Mutating a minibinder against the molybdopterin synthase sulfur carrier subunit

Target, the molybdopterin synthase sulfur carrier subunit from Pseudomonadota: MSVKILYFASLKEALGLASESIELPAGVATVAALRDCLVAQGREKLASTKNLRCAVNQELAGLDALVKEGDEIAFFPPVTGG

Starting binder, 78 residues: DSEREEDNLIRALLKMRRAIEEQKGAKRYNLYVVLPKSEAFSEEEIREIIEEHIDDFAEQLGIDEKKGEIEFELELID

Two binder helices cover the site. Helix 1 lies across target A55, Q58, L60 and F76, with salt bridges to target R53 and E72. Helix 2 meets target L6, F8, A9, K12 and A18, and both helices reach the target loop around V79. Every structure and outcome here comes from prediction, and no binding has been measured. Each variant is compared with the reference, the best design so far, which is initially the starting binder. All mutations are in the binder.

1. F57->Y/E59->G is predicted to be harmful. In helix 2, binder F57 rests against target F8, while binder E59 pairs with target K12 and touches target A18. Neither replacement keeps a steady contact. The added hydroxyl may fit poorly, and glycine both removes a charge and tends to weaken a helix, so either mutation could be responsible.

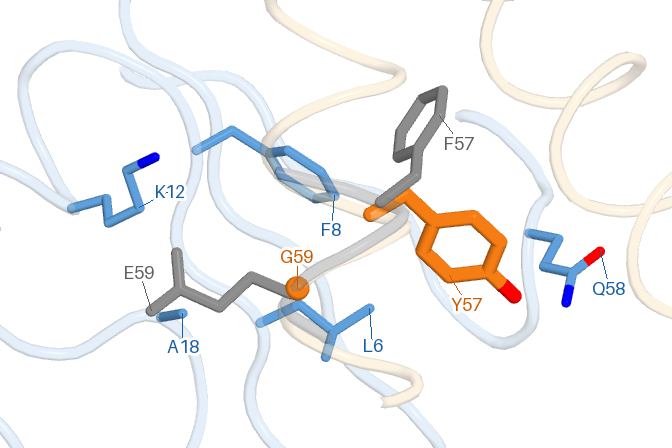
Binder E59->G and F57->Y near target F8, K12 and A18, with old side chains gray, new ones orange and target residues blue. Only one of the repeated predictions is pictured each time, with dashes for its possible hydrogen bonds; the discussion ignores those that don't recur across predictions.

2. L14->T/E52->W/D56->W is predicted to destabilize the complex severely. In the reference, binder L14 sits among target A55, Q58, E59 and F76, and binder E52 touches target A9. Binder D56 forms a salt bridge with target K12 and a hydrogen bond to the backbone of target A9. The variant cannot be placed reliably, so its contacts are unknown. Lost packing and crowding by the tryptophans are both plausible causes.

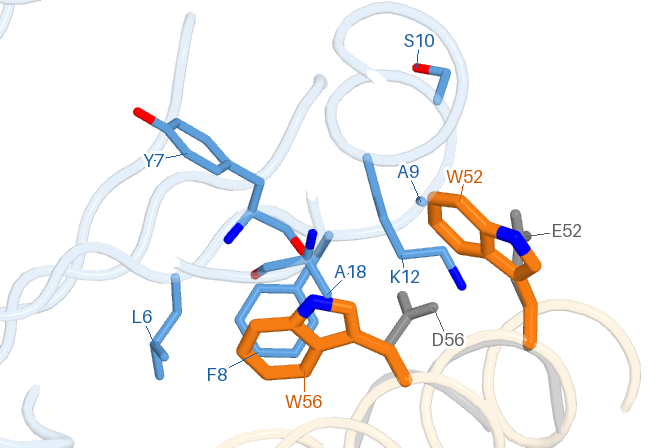
Binder D56->W and E52->W, overlaid on the reference pose, near target F8, A9 and K12.

3. With L14->E alone, the binder is predicted to bind worse. The glutamate still reaches target A55, Q58 and F76 from helix 1 but loses target E59, while binder R17 gains a contact with target F8. The likely cost is a negative charge pressed against a largely nonpolar patch, where it would have to shed water.

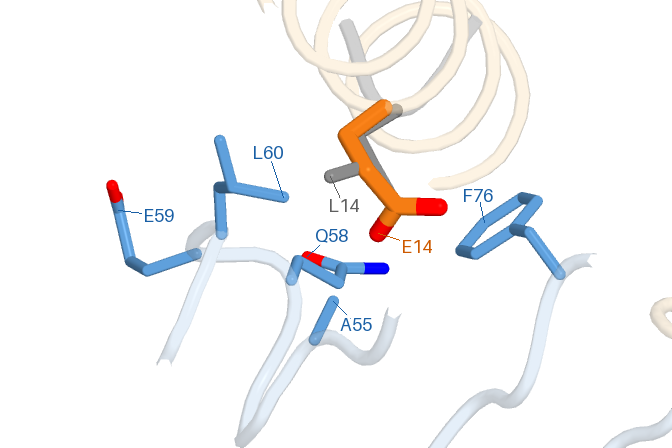
Binder L14->E among target A55, Q58, E59, L60 and F76.

4. L9->A/R17->M is predicted to destabilize the complex. Alanine is too short to keep binder L9's contact with target V79. Methionine lies against target F8 and Q58 but cannot replace binder R17's salt bridge to target E72. Helix 2 also loses packing, between binder H53 and target F8 and F76, and between binder D56 and target K12. The effects of the two mutations cannot be separated.

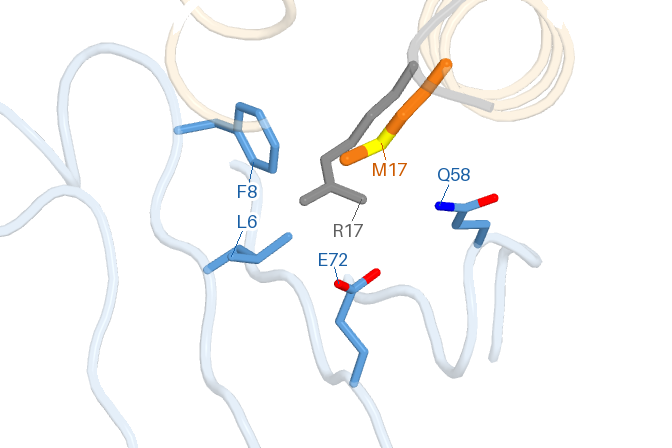
Binder R17->M beside target L6, F8, Q58 and E72.

5. D7->E/E45->F/I50->V is predicted to be harmless but brings no gain, so it is not kept. Binder E7 still touches target L60 but lacks the aspartate's salt bridge to target R53. Binder F45 settles against target V79, whereas the glutamate only grazes the target's terminal glycines. Binder position 50 has no steady contact in either form. A loss and a gain may be cancelling.

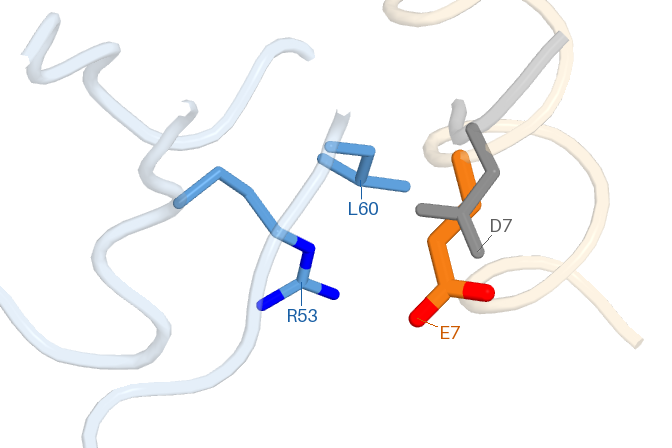
Binder D7->E beside target R53 and L60.

6. K24->L is predicted to be helpful, and this variant becomes the reference. The position lies in a binder loop, and neither lysine nor leucine makes steady contact with the target. The contacts therefore do not explain the gain, although an effect on the binder's own fold is possible.

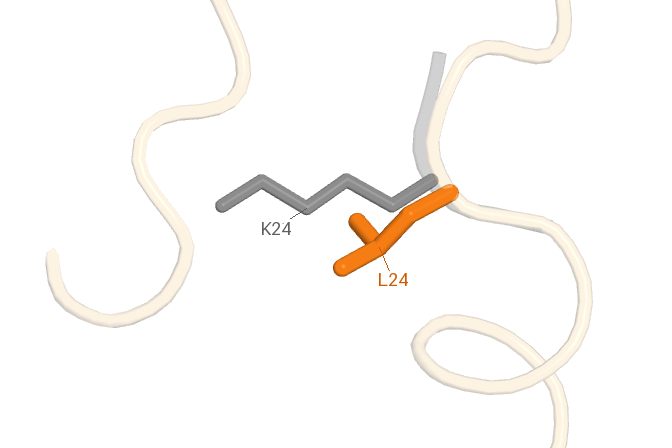
Binder K24->L, with no target residue near enough to be drawn.

7. R17->A/F57->E is predicted to be very harmful. It removes the arginine that pairs with target E72 and puts a charge in place of the ring that covers target F8. No dependable model of the complex emerges. Weakening both helices at once may be more than the interface can tolerate.

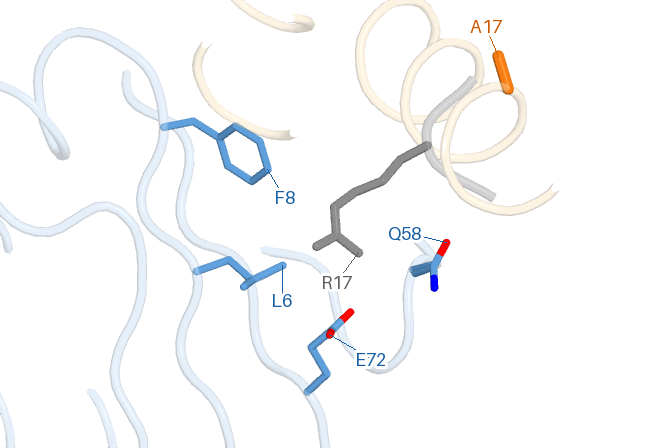
Binder R17->A, overlaid on the reference pose, near target L6, F8, Q58 and E72.

8. The variant E21->L/E52->Q/D56->V is predicted to bind much worse. Binder L21 cannot make the glutamate's hydrogen bond to target Q58, and binder Q52 loses touch with target A9. Binder V56 only brushes target Y7 and K12, giving up the aspartate's salt bridge, backbone hydrogen bond and packing against target F8. Those look like the most serious losses, but no variant tests this position alone.

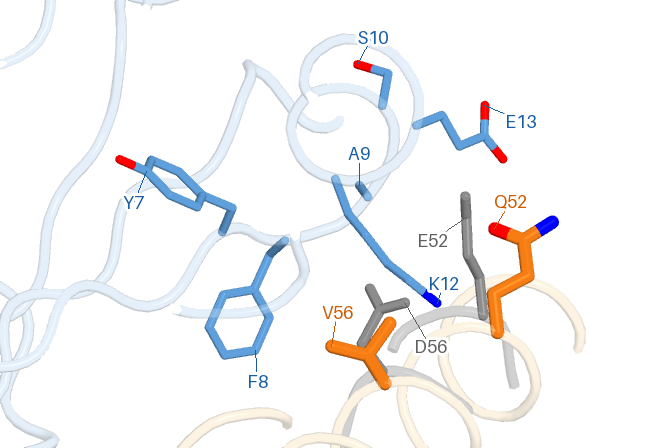
Binder D56->V and E52->Q near target F8, A9, K12 and E13.

9. D7->E/H53->V is predicted to be harmful. As in variant 5, binder E7 loses the salt bridge to target R53. In helix 2, binder H53 spans target F8 and F76, whereas valine reaches only F8. A ring may suit this gap better than a short branched side chain, though the lost salt bridge may also contribute.

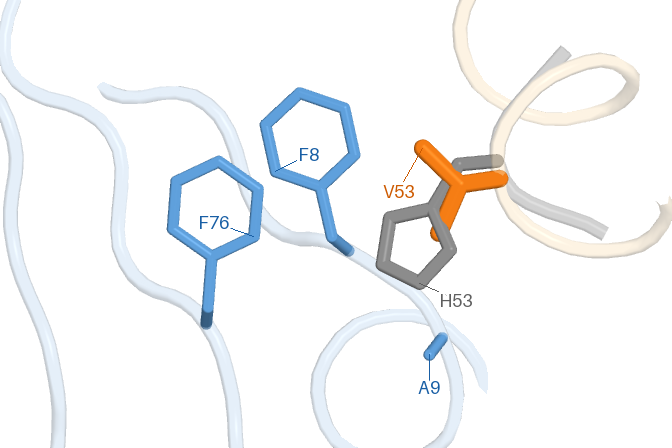
Binder H53->V near target F8, A9 and F76.

10. Together, R18->A/E59->N are predicted to destabilize the complex. Binder R18 lies along target Q58 and hydrogen bonds to its backbone, while alanine hardly reaches it. Binder N59 keeps the contact with target A18 but has no charge to pair with target K12. Each helix thus loses a polar link, and either loss could matter.

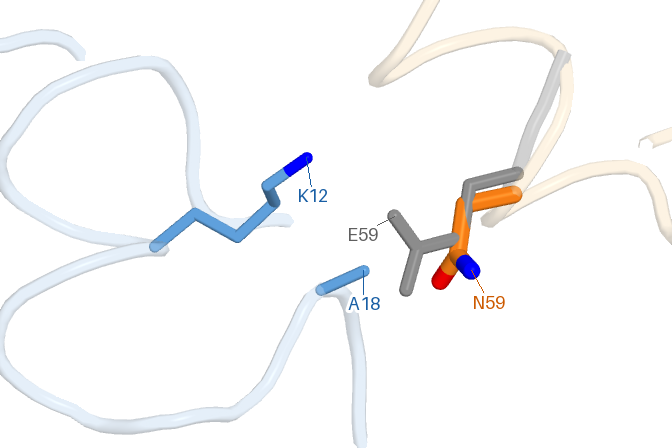
Binder E59->N beside target K12 and A18.

11. E52->R/H53->Y/Q60->N is predicted to stabilize the complex, and all three join K24->L in the reference. Binder E52 sits near the like charge of target E13, and arginine turns that into a salt bridge. Binder Y53 keeps the histidine's contacts with target F8 and F76 and adds target A9. Binder N60 retains only target L6, losing the glutamine's other packing and its hydrogen bonds to the backbone of target Y7 and A18. The charge reversal and larger ring plausibly outweigh that loss, but neither is tested alone.

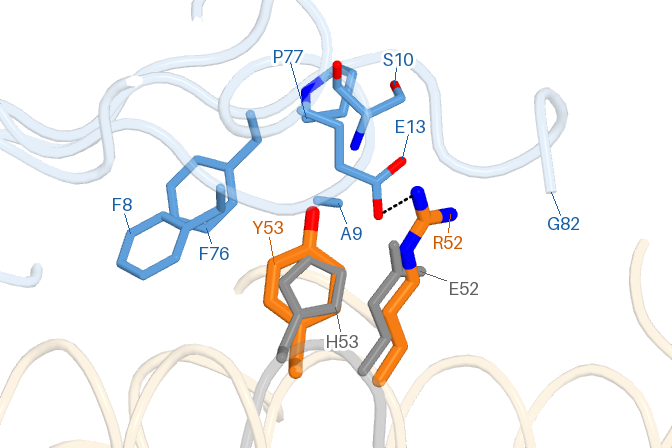
Binder H53->Y and E52->R near target F8, A9, E13 and F76.

12. With R11->N/R52->E/N60->H, the design is predicted to bind worse. Binder N11 nearly loses the arginine's contact with target L60, and binder E52 gives up the salt bridge to target E13. Binder H60 recovers the packing and backbone hydrogen bonds seen with glutamine. These restored contacts apparently do not make up for the losses.

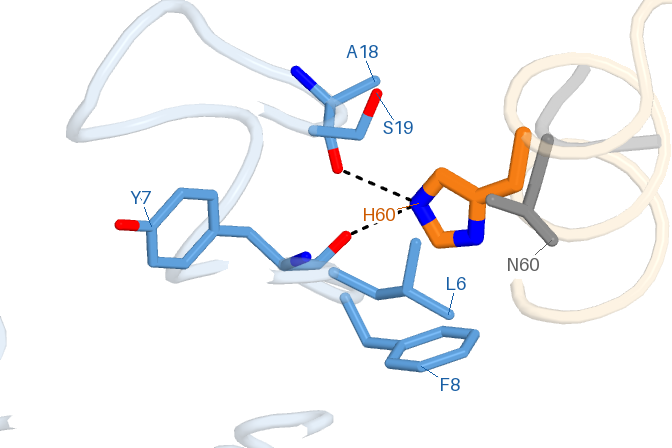
Binder N60->H near target L6, Y7, F8 and A18.

13. The single mutation F57->S is predicted to be very harmful. Serine scarcely reaches target F8, which the phenylalanine ring covers, and binder Y53 also loses its contact with target A9. This isolates binder position 57 as important, probably for its nonpolar packing. The tyrosine and glutamate of variants 1 and 7, both more polar than phenylalanine, fit that reading.

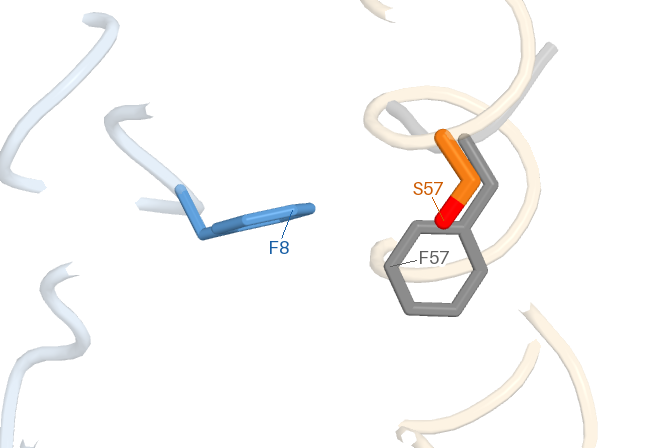
Binder F57->S beside target F8.

14. E21->T is predicted to be harmless, and the reference stays as it is. Threonine makes only a glancing contact with target Q58, to which binder E21 forms a hydrogen bond. That bond appears dispensable, perhaps because water can satisfy the same groups.

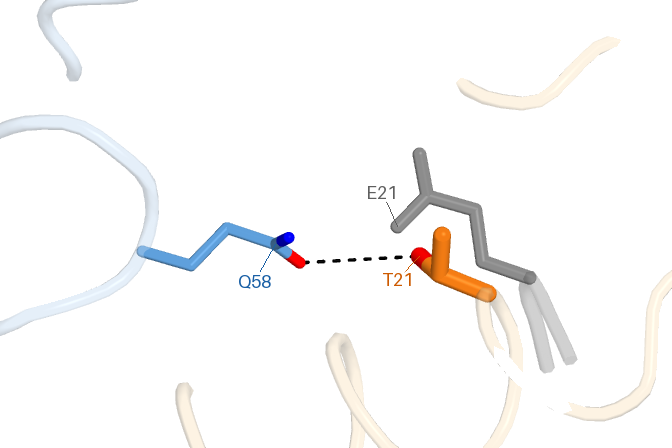
Binder E21->T beside target Q58.

15. D7->L/R17->V is predicted to destabilize the complex greatly. Binder L7 still lies against target R53 and L60, and binder V17 against target Q58, but their predecessors' salt bridges to target R53 and E72 are gone. Binder E3 picks up target R53 without rescuing the design, and binder E21 now sits near the like charge of target E72. Nonpolar contact seems a poor substitute for charge pairing along helix 1.

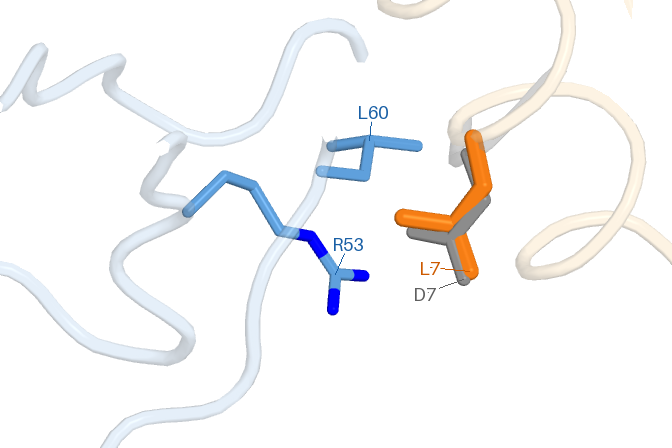
Binder D7->L beside target R53 and L60.

16. With L9->I, the design is predicted to bind about as well as the reference, which keeps its leucine. Both side chains rest against target V79. This helix 1 position seems to tolerate a change in branching when size and nonpolar character are preserved.

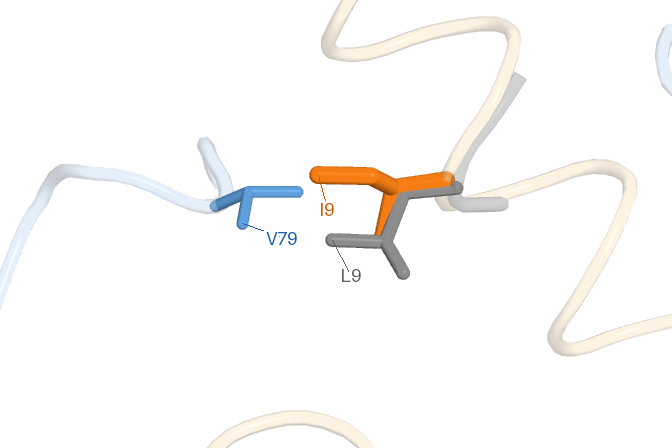
Binder L9->I beside target V79.

17. L14->K/R17->N/D56->W is predicted to be severely harmful. The mutations replace the leucine over target A55 and F76, the arginine paired with target E72, and the aspartate that holds target K12 and the A9 backbone. The variant's placement is too uncertain to read new contacts. The result agrees with earlier losses involving these positions, without showing which matters most.

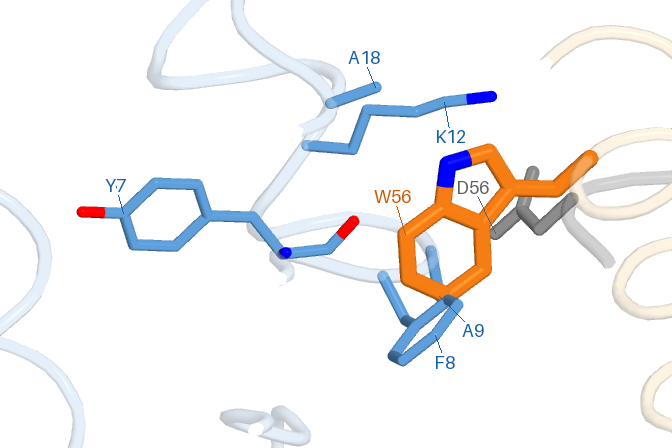
Binder D56->W, overlaid on the reference pose, near target F8, A9 and K12.

18. E45->L/I49->V is predicted to be helpful, and both mutations enter the reference. Binder E45 has no steady target contact, whereas leucine reaches target V79. One turn along helix 2, the smaller binder V49 largely withdraws from that same valine. Elsewhere, binder R52 gains a hydrogen bond to the backbone of target A9, and binder E6 loses its salt bridge to target R53. A better nonpolar fit around target V79 may explain the gain, although a similar contact from binder F45 gives no net benefit alongside the other mutations of variant 5.

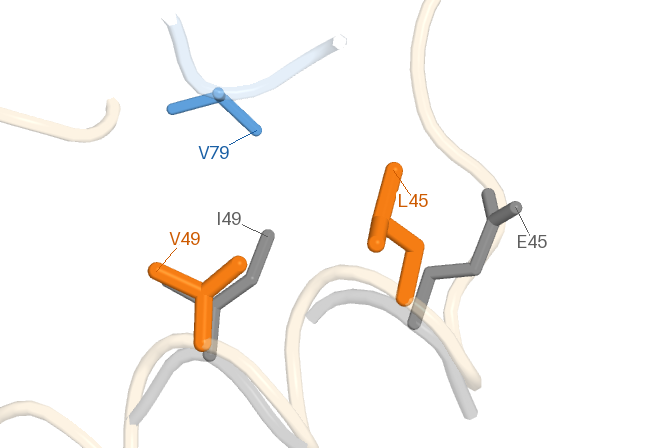
Binder I49->V and E45->L beside target V79.

The best design overall is variant 18, which carries K24->L/E45->L/I49->V/E52->R/H53->Y/Q60->N. It is predicted to bind far better than the starting binder, and its interface is modelled with confidence.

Final binder: DSEREEDNLIRALLKMRRAIEEQLGAKRYNLYVVLPKSEAFSEELIREVIERYIDDFAENLGIDEKKGEIEFELELID

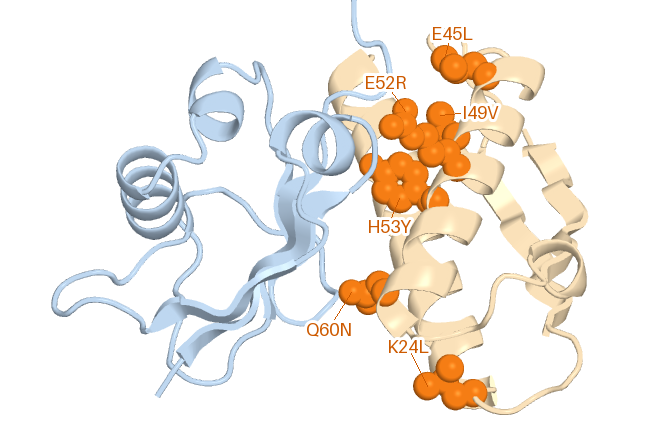
The whole final complex, with the target pale blue, the binder pale orange and side chains that differ from the start as orange spheres.

For this target, the predictions favor a nonpolar center flanked by matched charges. The clearest evidence, from single mutations, supports phenylalanine at binder position 57 against target F8 and leucine at binder position 14 against target A55 and F76. Combined mutations suggest tyrosine at binder position 53 to span target F8 and F76. Around target V79, they favor leucine at binder position 45 paired with valine at 49, while binder position 9 accepts leucine or isoleucine.

The favored charge pairs, also inferred from combined mutations, are binder D7 with target R53, binder R17 with target E72, and binder D56 and E59 with target K12. Arginine appears to suit binder position 52, near target E13 and the A9 backbone, and binder position 18, beside target Q58. Binder position 21 tolerates threonine, and leucine is favored at binder position 24 for reasons the contacts do not reveal. The predictions argue against charged or small polar residues in the nonpolar center, and against combinations that replace binder D56 with valine or tryptophan or trade the salt bridges of helix 1 for nonpolar contact.